Mutations in a minibinder against excinuclease ABC subunit C

The target is bacterial excinuclease ABC subunit C, possibly a single domain of it.

Target sequence: MYYVYLIRSDAHAAQRYVGFTTDLKKRLAAHNAGKSLHTAKYRPWSLVSYHAFADKRRAQEFEHYLKSGSGKAFANKRFW

Starting binder sequence: MSELSKQILEAVREHAPDASPVLRATLTLERSPADPDEEVLVVRFVDEDGETVGPSTVAKNPERAVGPAALAAKFLNLLLKGEL

All structures and outcomes here are computed predictions, with no experimental measurement behind them.

The first step changes binder A to M at position 70, A to I at 72 and L to R at 78, which respectively touch target F74, graze H51 and rest against Y65. The variant is predicted to bind much worse. M70 adds target R78 and I72 reaches F62, but binder E14 loses its salt bridge to target R78 and a backbone hydrogen bond to target V48 disappears. The larger side chains may displace the binder.

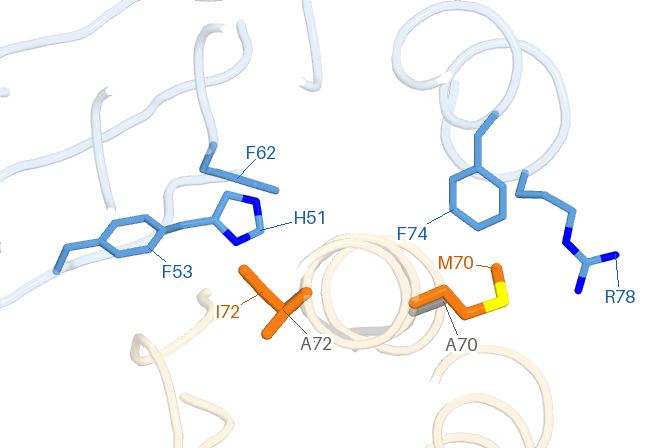
A to M at 70 and A to I at 72 near target H51, F62, F74 and R78, with old side chains gray, new ones orange and target residues blue. In every panel, a dashed line is a polar contact in that particular model; the text goes by what most predictions agree on, which may be fewer bonds.

Next comes L to K at position 71, where the helical leucine sits among target L66, F74, A75 and F79. This is predicted to weaken binding greatly. Lysine keeps only L66, probably because its charge is poorly accommodated in a hydrophobic pocket.

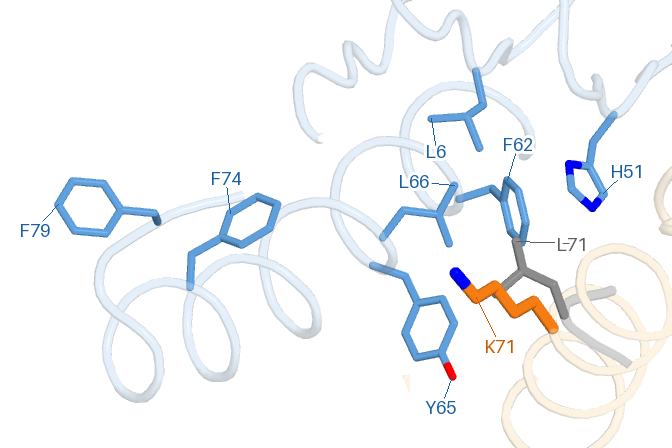
L to K at 71 among target F62, Y65, L66, F74 and F79.

In the same helix, P to A at position 68 replaces a proline touching target S49 and F79. Predicted binding improves, and this becomes the working design. Alanine retains F79, while binder R64 gains contact with target V48 and a hydrogen bond to the F79 backbone. A smaller residue may let the helix settle closer.

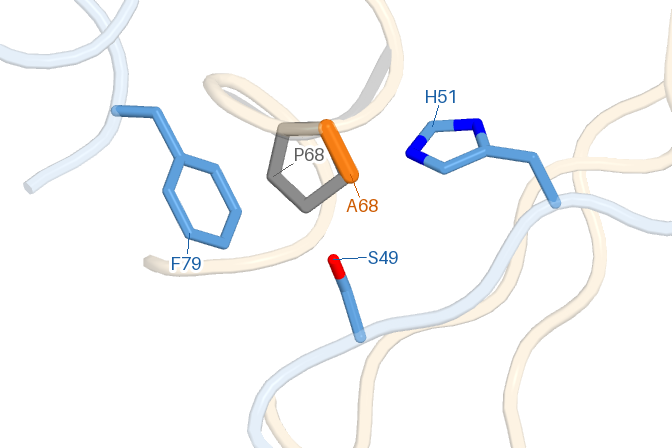
P to A at 68 beside target S49, H51 and F79.

The following step combines T to N at position 57, A to Q at 72 and L to Y at 79. The threonine hydrogen-bonds to target H51, the alanine grazes it, and the leucine meets target R58. The combination is predicted to bind worse. Tyrosine gains a hydrogen bond to R58, but asparagine lacks the one to H51, a possibly unfavorable trade.

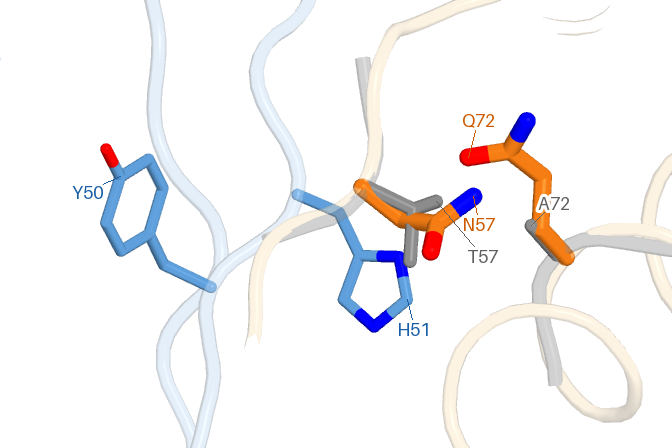
T to N at 57 and A to Q at 72 near target Y50 and H51.

P to A at positions 33 and 55 then accompanies L to K at 71. The loop prolines touch target Y3, L24 and Y50, and target H51 and F53, respectively; the leucine fills its pocket. Binding is predicted to be much weaker. The binder shifts, placing K71 near the like charge of target R78. Since lysine is damaging alone, the alanines need not be responsible.

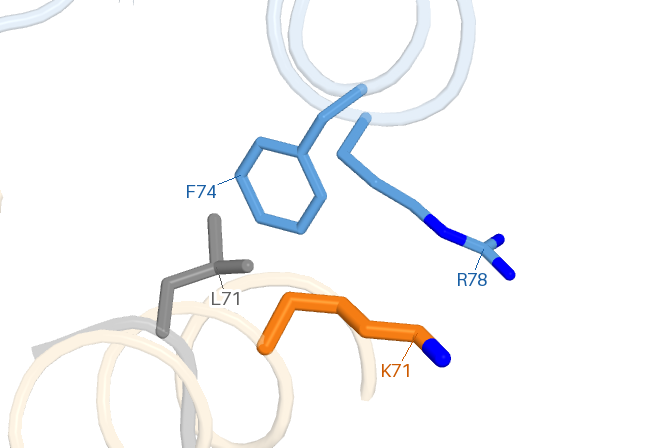
L to K at 71 near target F74 and R78, with the old binder superimposed on the new pose.

Another step tries A to M at position 68, where alanine touches target F79. The mutation is predicted to weaken binding sharply. Methionine additionally reaches target S49, Y50 and H51, but probably wedges into a space too small for it.

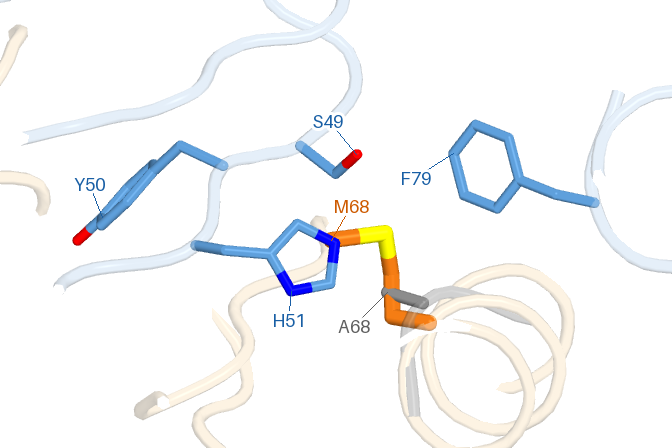
A to M at 68 against target S49, Y50, H51 and F79.

On the binder's third strand, A to W at position 59 replaces a residue that only brushes target V48 and S49. This variant is predicted to bind worse. Tryptophan makes no firmer contact, and binder L71 loses target L66, suggesting that the bulk disturbs packing elsewhere.

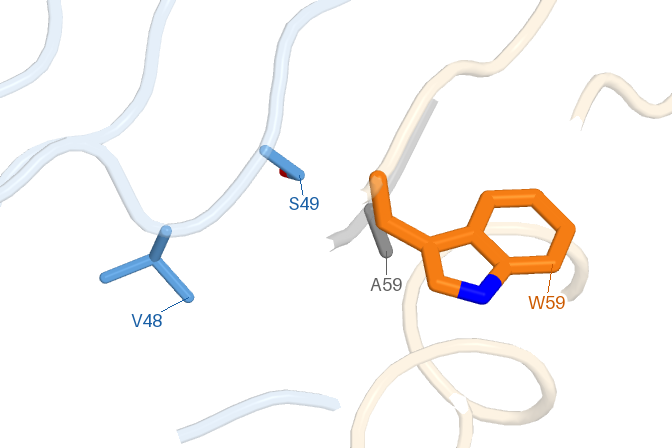
A to W at 59 beside target V48 and S49.

The next mutations are R to N at position 64, L to E at 71 and L to W at 78. The arginine contacts target V48 and F79, L71 occupies its pocket, and L78 meets target Y65. Predicted binding falls steeply. Asparagine keeps only V48, glutamate scarcely engages the pocket, and tryptophan finds no stable partner. A charge at 71 is again a likely contributor.

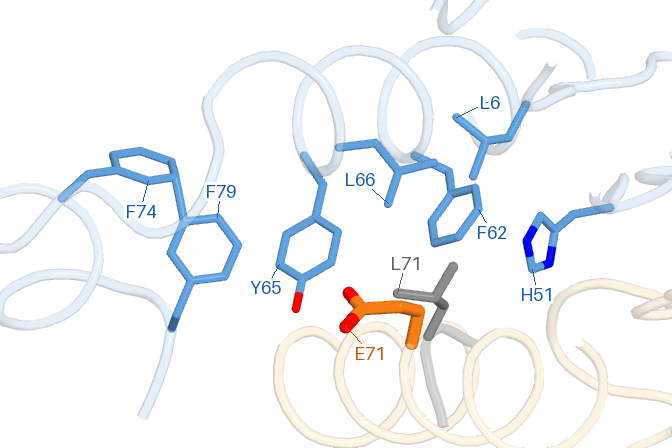
L to E at 71 among target F62, Y65, L66, F74 and F79.

G to A at position 67, A to Y at 68 and L to Q at 78 follow. The glycine grazes target R78 and F79, the alanine touches F79, and the leucine touches Y65. Together they are predicted to weaken binding greatly. Y68 and Q78 gain hydrogen bonds to target V48 and S70, but binder E14 loses its salt bridge. Crowding at 68 would fit the methionine result.

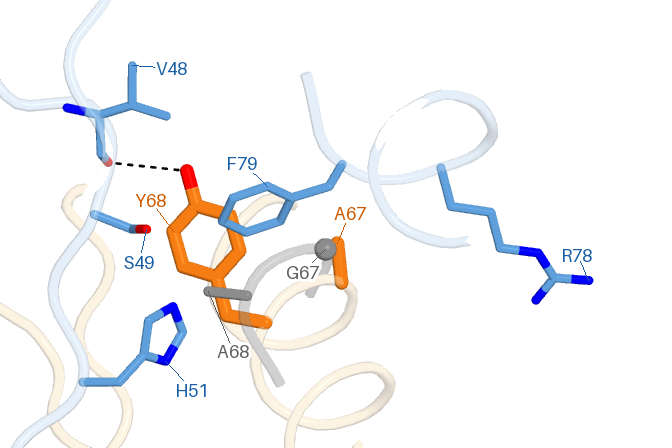
A to Y at 68 and G to A at 67 near target V48, S49, R78 and F79.

A further step makes A to P at position 70, F to Y at 75 and L to M at 79. These touch, in turn, target F74, the F53, E61 and F62 patch, and R58. The design is predicted to bind much worse. Those contacts survive and tyrosine adds hydrogen bonds, but binder R64 loses target F79. Proline may distort the helix, though its effect is not isolated.

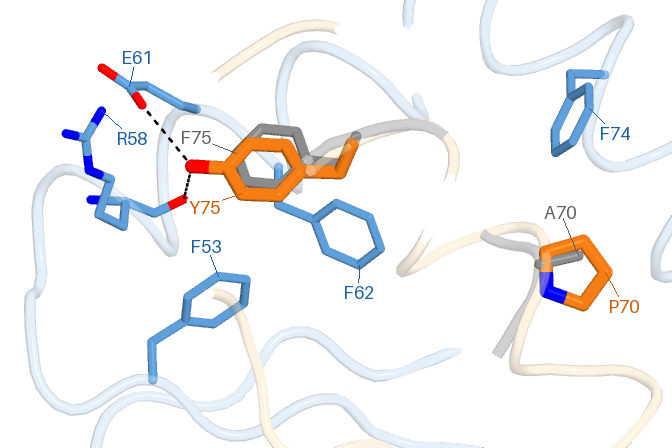
F to Y at 75 and A to P at 70 near target F53, R58, E61, F62 and F74.

L to R at position 79 alters the leucine lying against target R58. It is predicted to strengthen binding and joins the working design. Arginine stays against R58 despite their like charges, and binder A68 and L71 gain contact with target H51. Nearby target E61 may offset the repulsion, although the contacts do not clearly explain the gain.

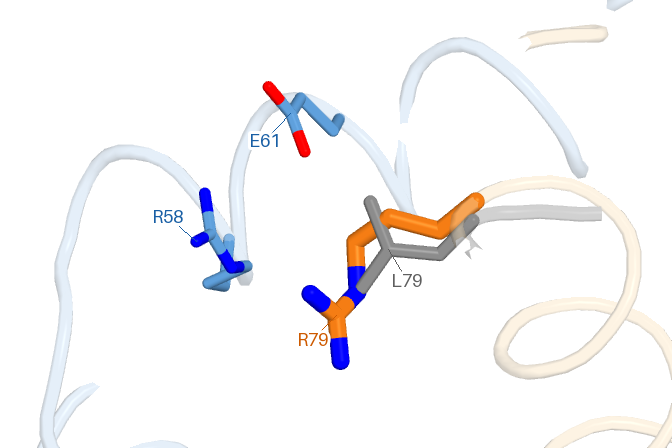
L to R at 79 beside target R58 and E61.

Then come A to S at position 34, A to R at 72 and F to L at 75. The alanines touch target L24 and graze H51, respectively, and the phenylalanine meets target F53, E61 and F62. Predicted binding is far weaker. Leucine loses E61 and arginine gains no partner, so an underfilled aromatic patch is one possible cause.

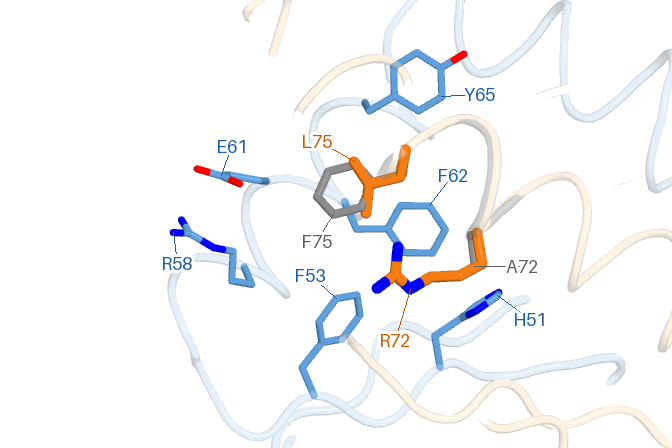
F to L at 75 and A to R at 72 near target H51, F53, E61 and F62.

At the binder's C-terminus, L to N at position 84 replaces a leucine resting on target Y65. The variant is predicted to bind much worse. Asparagine holds no lasting contact, suggesting that nonpolar cover for this ring matters.

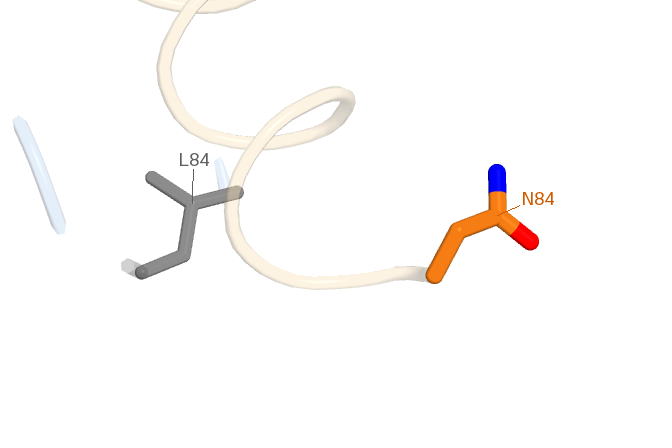
L to N at 84, with the old binder superimposed on the new pose.

The next step combines S to A at position 56, V to A at 58 and F to W at 75. The two strand residues pair with the backbone of target A52 and Y50, while the phenylalanine meets F53, E61 and F62. The result is predicted to bind better and becomes the working design. Strand pairing persists, and tryptophan spans target F53, R58, F62 and Y65. Its broader ring plausibly helps, but the alanines may contribute.

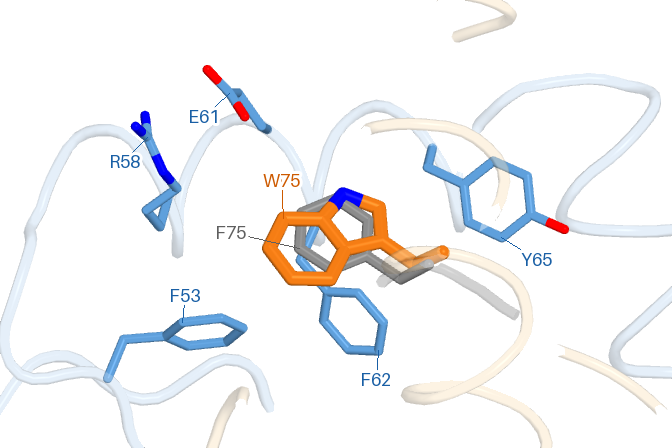
F to W at 75 among target F53, R58, E61, F62 and Y65.

P to A at position 33, R to K at 64 and K to R at 74 are tried together. The proline touches target Y3, L24 and Y50, the arginine V48 and F79, and the lysine F74. They are predicted to strengthen binding, and all are carried forward. The backbone of A33 hydrogen-bonds to target Y50, K64 bonds to the backbone of target F79 and W80, and R74 keeps target F74. The added hydrogen bonds may explain the gain.

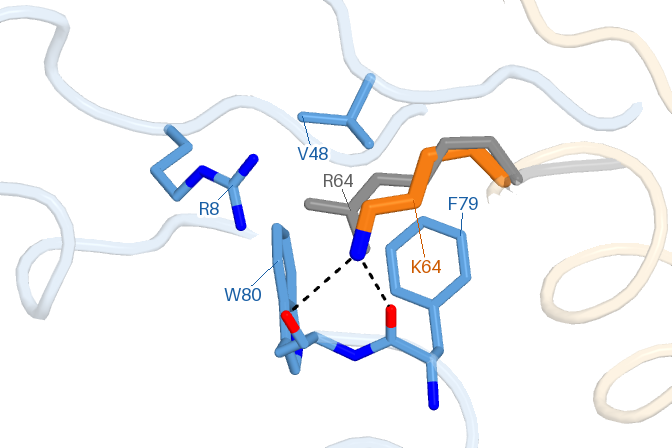
R to K at 64 near target R8, V48, F79 and W80.

Another combination is A to P at position 58, L to E at 71 and L to Y at 78, whose original residues pair with target Y50, fill the pocket and touch target Y65. It is predicted to bind much worse, and no reliable placement emerges. Proline lacks the amide hydrogen used in strand pairing and glutamate brings charge to the pocket, so either could be responsible.

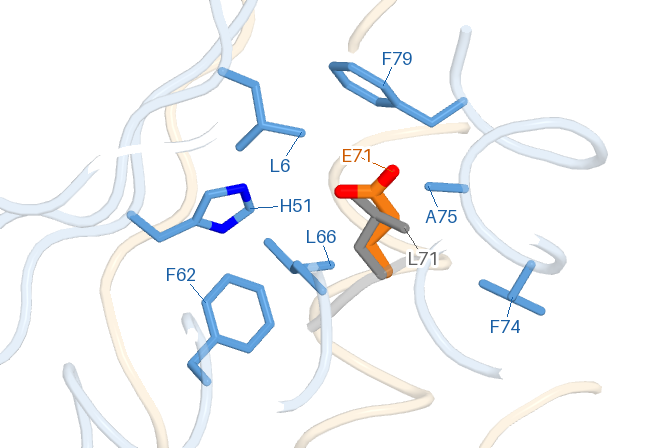
L to E at 71 near target L66, F74, A75 and F79, with the variant superimposed on the earlier pose.

A to L at positions 56 and 58 comes with A to M at 59. These strand alanines pair with target A52 and Y50 and brush V48 and S49. Binding is predicted to weaken greatly. Pairing survives and methionine touches S49, so the contacts leave the loss unexplained, though crowding is possible.

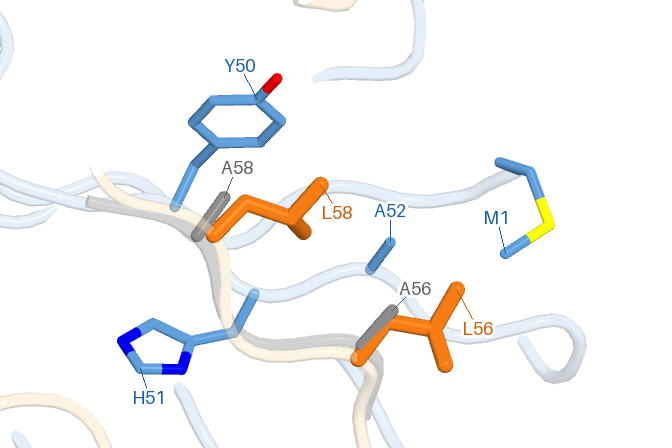
A to L at 56 and 58 near target M1, Y50, H51 and A52.

The best design, predicted to bind far better than the start and with a confidently modelled interface, carries A33, A56, A58, K64, A68, R74, W75 and R79: MSELSKQILEAVREHAPDASPVLRATLTLERSAADPDEEVLVVRFVDEDGETVGPATAAKNPEKAVGAAALAARWLNLRLKGEL

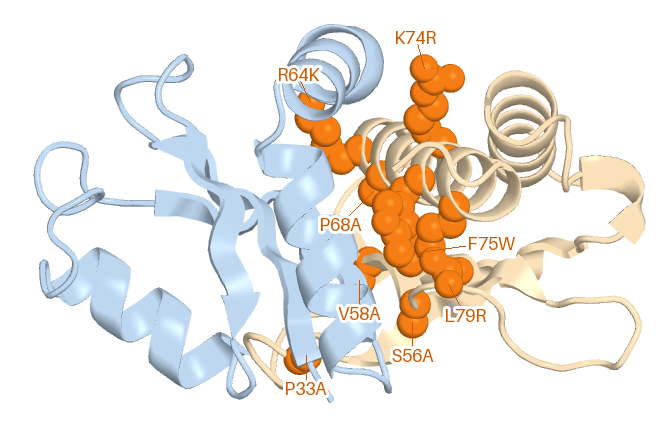
The final complex, with the target pale blue, the binder pale orange and side chains that differ from the start as orange spheres.

The predictions favor a binder that pairs a strand with target Y50 and A52 and lays a helix across the neighboring hydrophobic surface. The best design has alanine at strand positions 56, 58 and 59, with T57 hydrogen-bonding to target H51. The helix needs a small residue at 68 and leucine at 71 for the pocket of target L66, F74, A75 and F79. Tryptophan at 75 appears to suit target F53, F62 and Y65, while leucines at 78 and 84 cover Y65. Charges fit around the edge: in the best design, binder E14 and R79 form salt bridges with target R78 and E61, and K64 reaches the target's C-terminal backbone. The predictions disfavor charge at 71, bulk at 59 or 68, asparagine at 84 and, less certainly, proline within the strand or helix.